Client: My target is a ribosomal protein/NADH dehydrogenase domain-containing protein from Saccharomycetales, and my binder is a nanobody, numbered sequentially along its chain.

Target: MSKFVIPTALKELRFHLSQTGEASIPVRNFLTKNYPSLKTQSNYKLPILIRESYGIPPTLTARFERGEEVKTSLEGLDEAGVEKALNELLKR

Starting nanobody: QVQLVESGGGLVRTGGSLRLSCAASGSSVFILTFKWYRQAPGLQREWIATITNEGEIEYASSVEGRFTGSRENEETVYLYLNNLEPEDTAVYYCEVLVLLSWKRYWGQGTQVTVSS

In silico complex, binder last:
């Protein structure tokens, strides 16, 4: 079974996070484990932008058809919470 | 463990061009970000360009329009230096940010010398 179901309406994912910040540890770990699966399950067609800056809190943005964007904070979530937040965005 | 090799430096006349390359080895490693820096004698290291995991490129204003970066594949990037001036003389370095470790690694650098 696929861990992620990537809708065709989804055009881009953007993760913003810190390379060293503690608030971004769960998101960094999530990406380490799941980034390859996300690329594979979208047939390498979904851009997944990973933008790091010093000290920023972690966020996730999804851009859909017609330019609609949905942004959510990942701060305070554990790895499972990050996965749930992503899947909530994917099922819109 | 990641090893970086910069190459392509050399001596060129003012107005000349060079292509620098940065190749990462350690094939099980995913490179998130490549960055180019340079350091002239007696000066601090200067950021020049960032190439993201999806191939987007951002340049420092000092080189925009003259230098062009590209990402050939997951492990190799190029930096094309055009219309070189003596002030571009420096050692050029590549830096990578690695997905698995979230650590940065640097190469040994490649010398670019621009004569008048």
């Amino acid at each position: 079974m696929s861990k992620f179901v990537i809708p065709t309406a989804l055009k881009e994912l953007r993760f913003h996070l810190s390379q060293t910040g503690e608030a971004s540890i769960p998101v960094r770990n999530f990406l380490t484990k799941n980034y390859p699966s996300l690329k594979t399950q979208s047939n390498y067609k979904l851009p997944i932008l990973i933008r790091e800056s010093y000290g920023i809190p972690p966020t996730l943005t999804a851009r859909f058809e017609r330019g609609e964007e949905v942004k959510t904070s990942l701060e305070g979530l554990d790895e499972a919470g990050v996965e749930k937040a992503l899947n909530e965005l994917l099922k819109r | 463990q990641v090893q970086l090799v910069e190459s392509g430096g050399g001596l060129v006349r003012t107005g000349g061009s060079l292509r620098l390359s940065c190749a990462a080895s350690g094939s099980s490693v995913f490179i998130l970000t490549f960055k180019w820096y340079r350091q002239a004698p007696g000066l601090q290291r200067e950021w020049i360009a960032t190439i993201t995991n999806e191939g987007e490129i951002e340049y420092a204003s000092s080189v925009e329009g003259r230098f062009t970066g590209s990402r050939e594949n997951e492990e190799t990037v190029y930096l094309y230096l055009n219309n070189l001036e003596p002030e571009d003389t420096a050692v050029y370095y590549c830096e990578v940010l690695v997905l698995l470790s979230w650590k940065r690694y640097w190469g040994q650098g490649t010398q670019v010398t621009v004569s008048s």

How does it sit?

Consultant: All the structures and binding outcomes here come from computation, not measurement. The binder's CDR3 meets a target helix: Leu99 lies against Leu31, Thr32 and Tyr35, with Trp102 beside it. Binder residues Leu97 and Arg104 reach the target's Gln19. In CDR2, Asn53 and Glu54 hydrogen-bond to the backbone of a target strand, while Glu54 and Glu56 form salt bridges to the target's Lys39 and Arg51. In CDR1, Phe30 rests on the target's Tyr35.

Client: The binder's Asn53 hydrogen-bonds to the target's Tyr35 and the backbone of Ile48 and Ile50, and packs against Ile50. Would N53S bind better or worse?

Consultant: Worse, by prediction, so the starting design remains the incumbent, our best so far. The candidate has no reliable pose. Serine is probably too short to bridge helix and strand as the amide does.

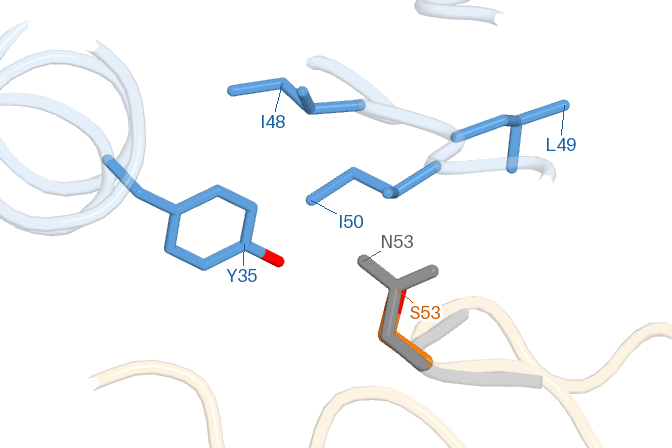
N53S beside the target's Tyr35, Ile48 and Ile50, with the old side chain gray, the new one orange and target residues blue. Only one of the repeated predictions is pictured each time, with dashes for its possible hydrogen bonds; only those that persist from model to model count as bonds in the text.

Client: Leu32 in CDR1 grazes the target's Ile50. What's L32Q likely to do to binding?

Consultant: Likely nothing, and it isn't kept. Glutamine brushes the target's Tyr35 and Ile50, while contact with its Thr32 shifts from the binder's Leu99 to Leu100. A flexible polar side chain seems tolerable here.

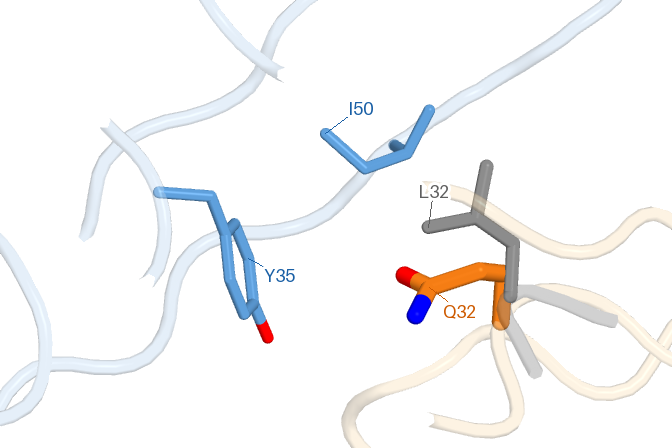
L32Q with the target's Tyr35 and Ile50.

Client: Leu100 in CDR3 only just reaches the target's Thr32. In what direction, if any, would L100F move binding?

Consultant: Upward, in the model, making this the incumbent. Phenylalanine packs against Thr32. Its broad ring may cover more of the helix surface, although the binder's Leu99 and Trp102 each lose a hydrogen bond.

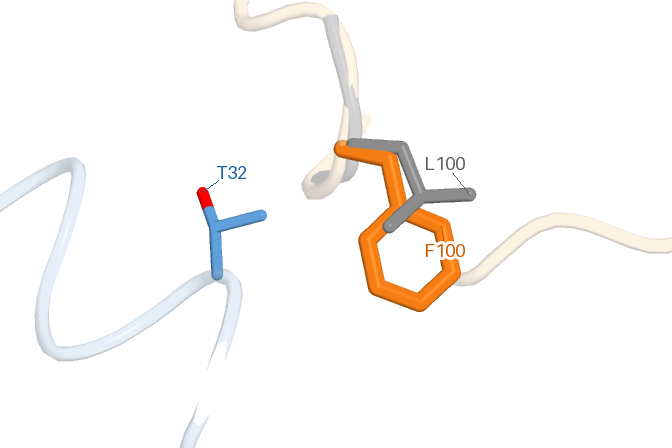
L100F with the target's Thr32.

Client: The binder's Arg104 packs against and hydrogen-bonds to the target's Gln19, and forms a salt bridge with Glu52. Does R104L leave binding unchanged?

Consultant: Yes, predicted binding is about the same, and Arg104 stays. Leucine still lies against Gln19, and the binder's Lys35 takes over the salt bridge, which may offset the loss.

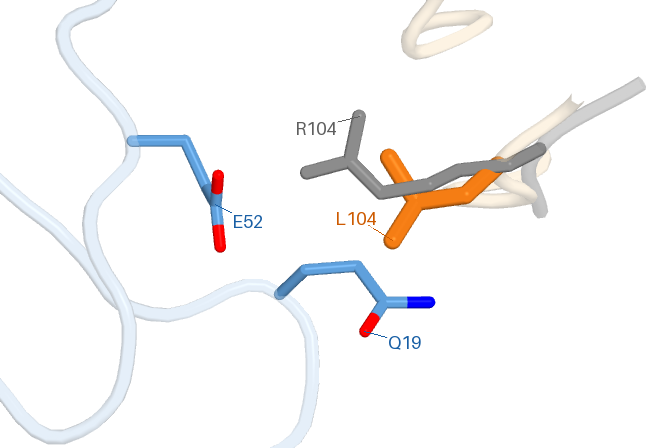
R104L with the target's Gln19 and Glu52.

Client: The binder's Trp102 lies against the target's Leu17, Arg28 and Leu31, hydrogen-bonds to Thr32, and bonds through its backbone to Gln19. Should W102Y be considered a gain-of-binding variant?

Consultant: No, it loses a great deal of predicted binding, and no dependable pose emerges. Tyrosine is aromatic too, but presumably cannot fill the same space or put a donor where the indole NH sits.

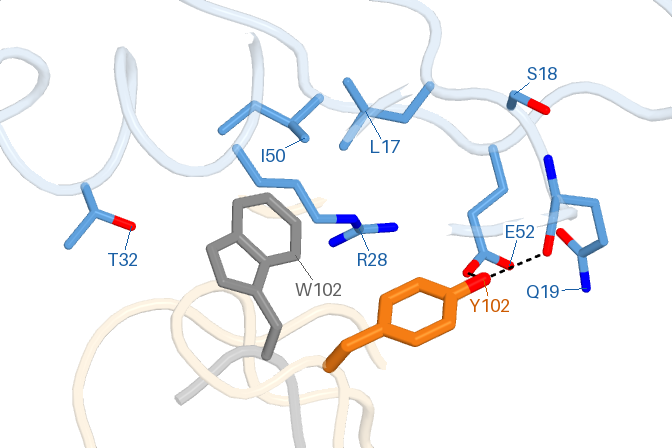
W102Y among target residues including Leu17, Gln19, Arg28 and Thr32.

Client: Leu97 in CDR3 rests on the target's Gln19 and Glu52. Would L97R bind better or worse than the incumbent?

Consultant: Far worse, the model says, with no convincing pose. Arginine might seem a natural partner for Glu52, but a long charged side chain may crowd this spot and repel the binder's nearby Arg104.

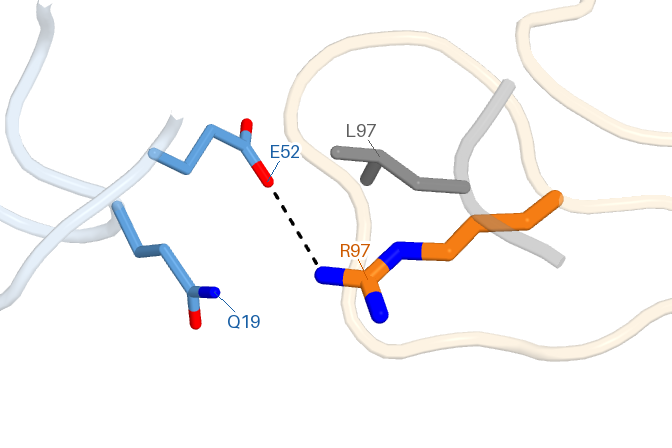
L97R with the target's Gln19 and Glu52.

Client: In the incumbent, the binder's Phe30 leans on the target's Pro36. What's F30I likely to do?

Consultant: Likely enhance binding, so it is carried forward. Isoleucine packs against the target's Tyr35, and the binder's Trp102 regains its hydrogen bond to the backbone of Arg28. A more compact hydrophobic group may let the loops settle better.

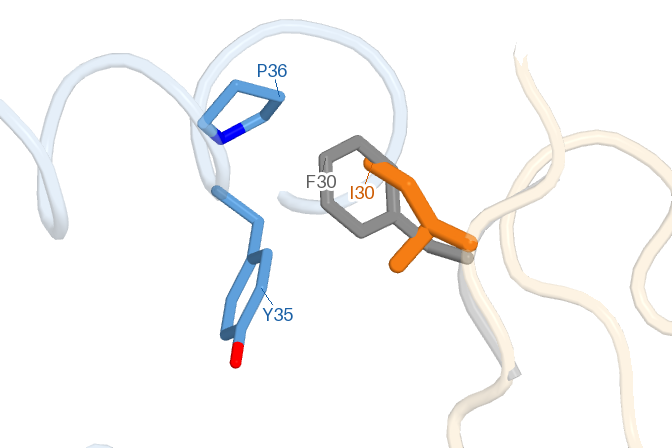
F30I with the target's Tyr35 and Pro36.

Client: The binder's Leu99 contacts the target's Leu31, Thr32 and Tyr35, with a backbone hydrogen bond to Thr32. Which way, if any, would L99F move binding?

Consultant: Sharply downward, as computed. The ring keeps Leu31 and Tyr35 and reaches Ile50, but loses Thr32, and the binder's Trp102 loses its bond to the target's Arg28. The site probably fits leucine too closely to take a rigid ring.

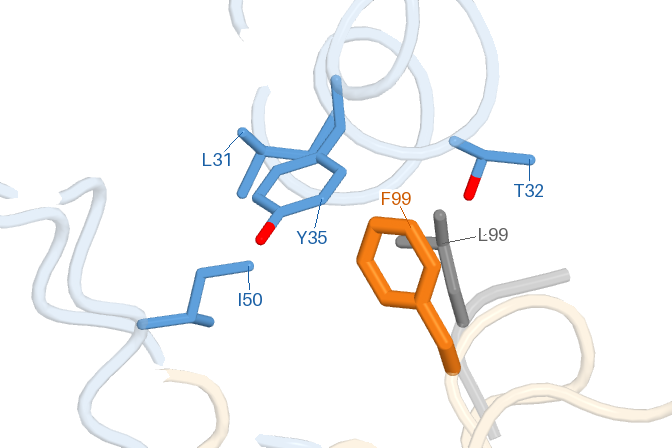
L99F with the target's Leu31, Thr32, Tyr35 and Ile50.

Client: The binder's Leu32 now packs against the target's Ile50. Does L32H leave binding unchanged?

Consultant: No, predicted binding drops steeply, and the pose is uncertain. Since glutamine is tolerated in the earlier candidate, I suspect histidine's stiff ring more than its polarity.

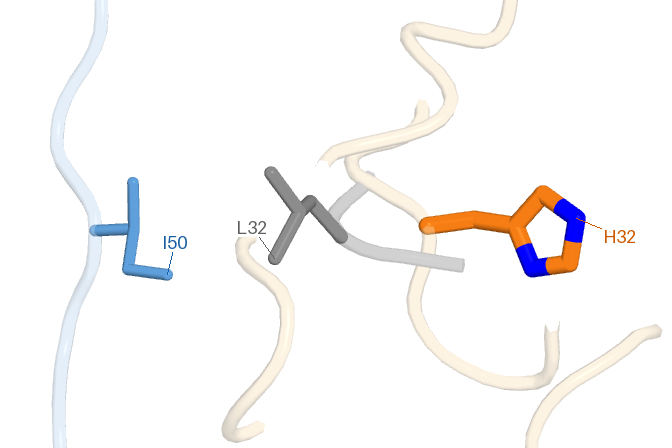
L32H with the target's Ile50.

Client: The binder's Val29 has no steady target contact, while Leu99 sits on that same helix. Is V29I with L99F a gain-of-binding variant?

Consultant: No, the modelled loss is large, and neither is kept. Ile29 stays off the target. Phe99 touches the target's Leu31, Thr32, Tyr35 and Ile50, and the binder's Glu58 pairs with Arg51, but Trp102 again loses its bond to Arg28. L99F alone does similar harm, so it is the likely cause.

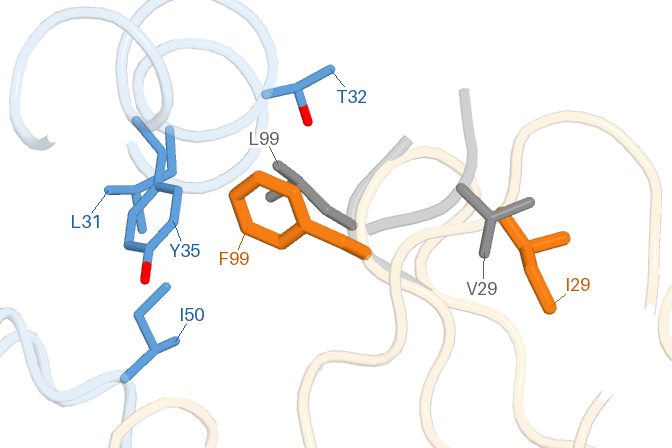
L99F and V29I, with the target's Leu31, Thr32, Tyr35 and Ile50.

Client: Neither Val29 in CDR1 nor Val98 in CDR3 steadily touches the target. Would V29I with V98E bind better or worse?

Consultant: Better, by prediction, and both join the incumbent. Neither new residue makes steady contact, so the contacts don't explain the gain. Loop shape could be involved, but neither substitution can be credited alone.

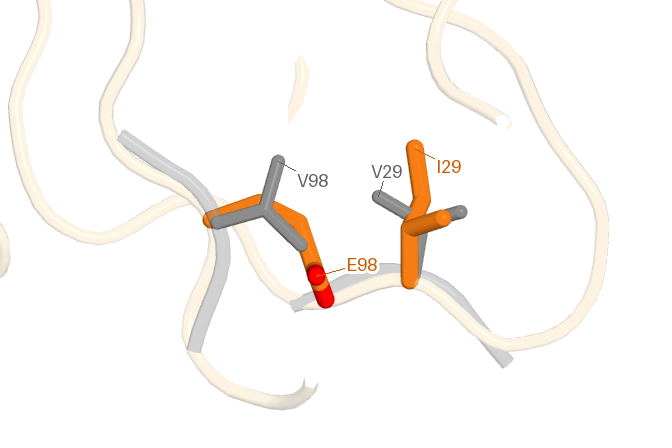
V29I and V98E, with no target residue close enough to be drawn.

Client: The binder's Phe100 now just skims the target's Thr32 and Pro36. What's F100L likely to do?

Consultant: Likely diminish binding, so phenylalanine stays. Leucine grazes only Thr32, and the binder's Asn53 stops packing against the target's Ile50. This agrees with the earlier swap: the larger side chain seems useful even with light contact.

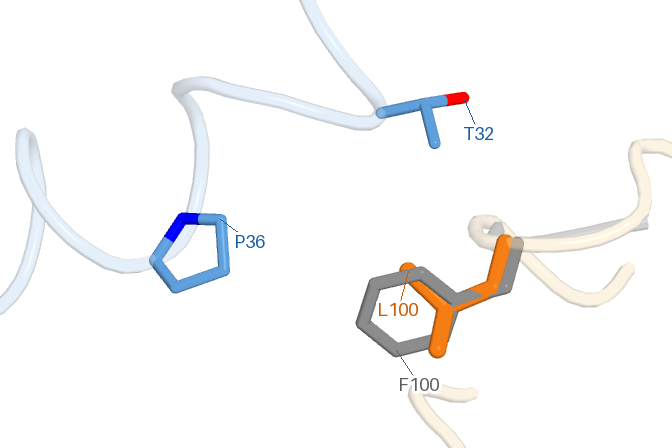
F100L with the target's Thr32 and Pro36.

Client: The binder's Ser28 makes no steady contact, and Ile30 lightly touches the target's Tyr35 and Pro36. In what direction would S28T with I30F move binding?

Consultant: Downward, in the prediction. Thr28 stays clear of the target, and Phe30 packs against Tyr35. That fits the earlier preference for isoleucine, though S28T may share the blame.

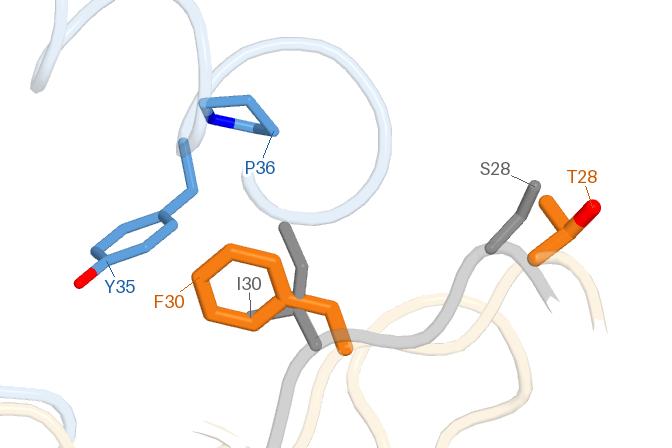
I30F and S28T, with the target's Tyr35 and Pro36.

Client: Thr52 in CDR2 rests against the target's Leu49. Does T52R leave binding unchanged?

Consultant: Yes, essentially, as modelled, so threonine stays. Arginine packs against the target's Arg51, bringing like charges together. Packing and repulsion may roughly cancel.

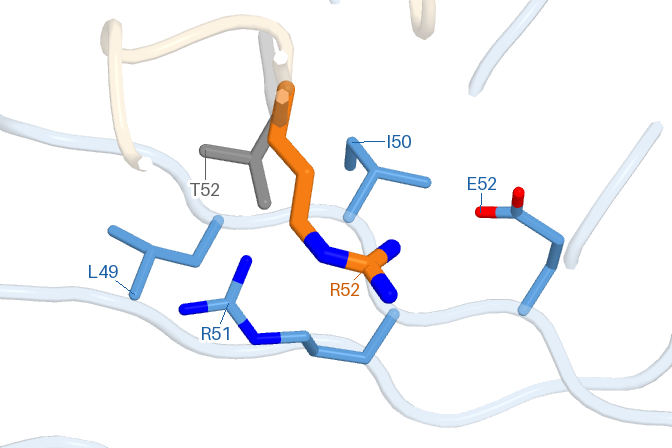
T52R with the target's Leu49, Ile50, Arg51 and Glu52.

Client: The binder's Asn53 still links the target's Tyr35 to the strand, and Leu97 touches Gln19 and Glu52. Should N53I with L97V count as a gain of binding?

Consultant: No, it is predicted to lose heavily. Ile53 merely packs against Tyr35, and Val97 reaches only Gln19. Isoleucine's side chain cannot hydrogen-bond, a plausible cause, but the two effects aren't separated.

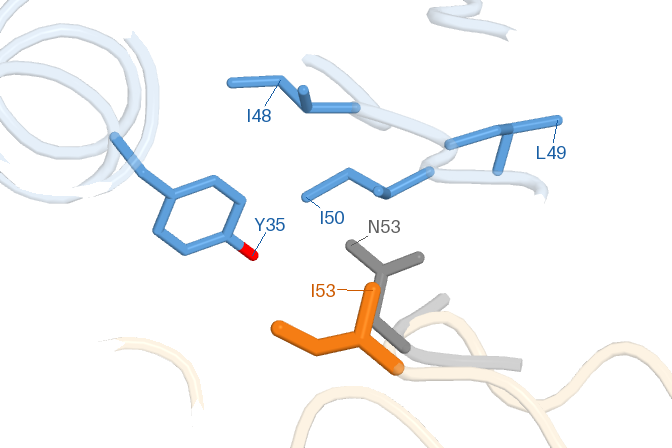
N53I with the target's Tyr35, Ile48, Leu49 and Ile50.

Client: Take that same bridging Asn53, and Phe100 with its light touch on the target's Thr32 and Pro36. Would N53P with F100E bind better or worse?

Consultant: Much worse, according to the model. Pro53 grazes the target's Tyr35 and Ile48, Glu100 hardly meets Thr32, and the binder's Glu54 loses its packing against Ile48 and Leu49. Proline offers no hydrogen-bond donor and glutamate replaces a hydrophobic ring with a charge, so either could contribute.

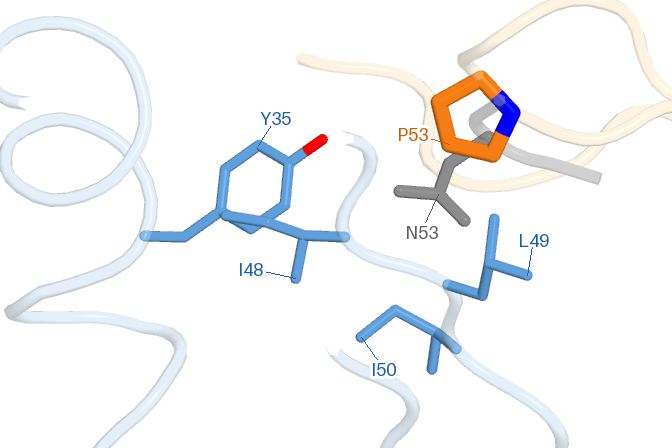
N53P with the target's Tyr35, Ile48, Leu49 and Ile50.

Client: In the present incumbent, Leu99 still packs against the target's Leu31, Thr32 and Tyr35. What's L99F likely to do here?

Consultant: Likely diminish binding greatly, this time without a trustworthy pose. The changes at binder positions 29 and 98 apparently make no room for the ring.

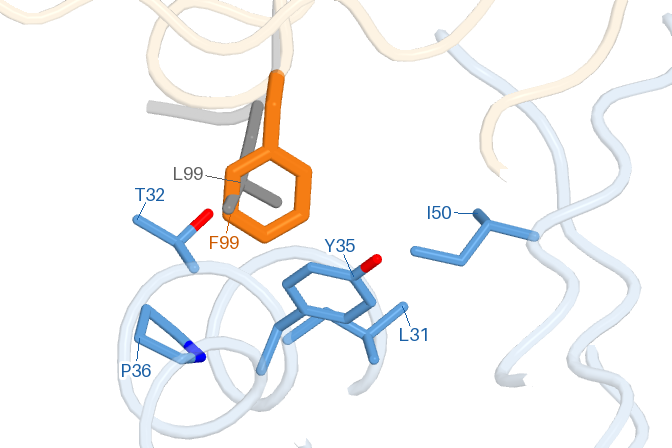
L99F among the target's Leu31, Thr32, Tyr35, Pro36 and Ile50.

Client: The binder's Asn53 has its hydrogen bonds to the target's Tyr35, Ile48 and Ile50. Which way would N53G move binding?

Consultant: Far downward, as computed. Glycine makes no steady contact, and the binder's Glu54 again loses its packing on the strand. New contacts from the binder's Ile30 and Leu32 to the target's Tyr35 don't make up for it. The amide probably holds this stretch of CDR2 in place.

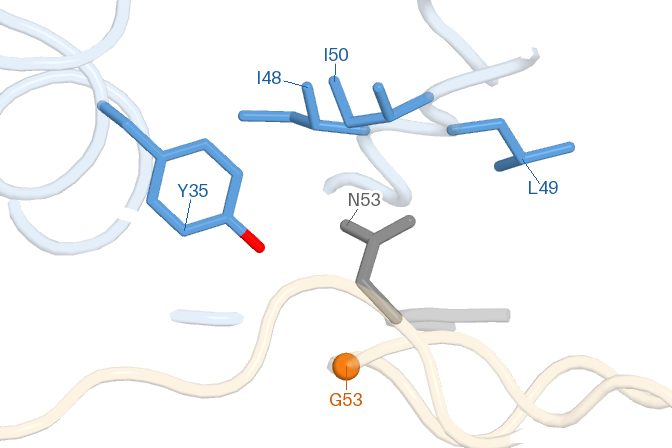
N53G with the target's Tyr35, Ile48, Leu49 and Ile50.

Client: The binder's Ile30 only brushes the target's Tyr35 and Pro36. Does I30G leave binding unchanged?

Consultant: No, expected binding falls a long way. Glycine has no steady contact, and other contacts shift: the binder's Leu32 and Asn53 stop packing against the target's Ile50, and Leu99 trades Leu31 for Ile50. Isoleucine may brace the neighboring loops, whereas glycine lets CDR1 flex.

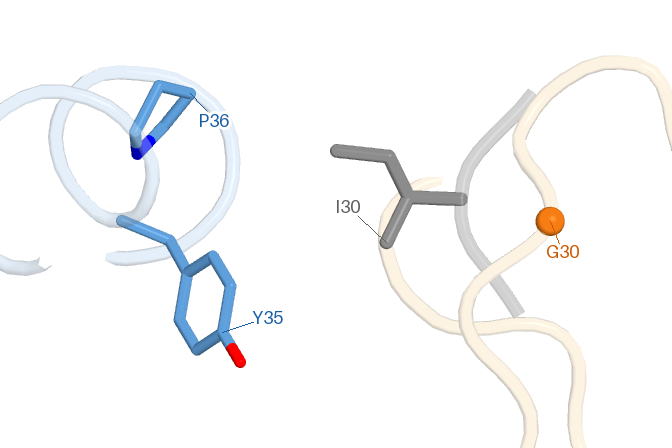
I30G with the target's Tyr35 and Pro36.

Client: Which design comes out best overall?

Consultant: The one carrying V29I, F30I, V98E and L100F. It is predicted to bind far better than the start, with a confidently modelled interface.

Final nanobody: QVQLVESGGGLVRTGGSLRLSCAASGSSIIILTFKWYRQAPGLQREWIATITNEGEIEYASSVEGRFTGSRENEETVYLYLNNLEPEDTAVYYCEVLELFSWKRYWGQGTQVTVSS

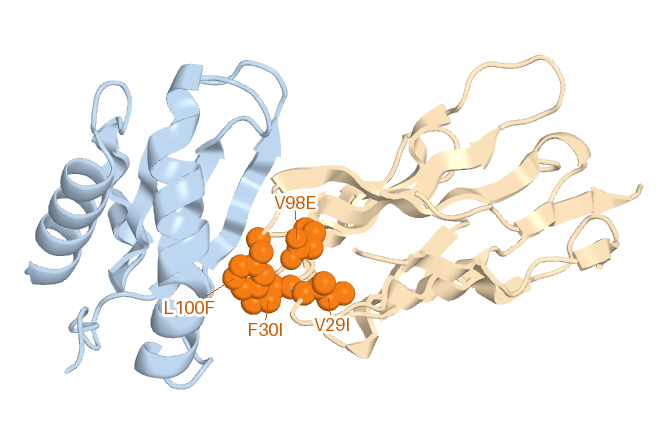
The whole final complex, with the target pale blue, the binder pale orange and side chains that differ from the start as orange spheres.

Client: So what does this target want from a binder?

Consultant: The predictions favor Trp102 against the target's Leu17, Arg28 and Leu31, Leu99 fitted to the helix, and Asn53 hydrogen-bonding to both Tyr35 and the strand backbone. The binder's Glu54 also grips that strand and pairs with the target's Lys39, though no candidate tests it.

Around that core, they favor leucine at binder position 97, a compact hydrophobic residue at 30 and an aromatic ring at 100. Ile29 and Glu98 help as a pair, for reasons that remain unclear. Positions 52 and 104 look more forgiving, and 32 accepts leucine or glutamine.

They argue against replacing Asn53, shrinking Trp102 to tyrosine, and placing phenylalanine at 99, histidine at 32, arginine at 97 or glycine at 30.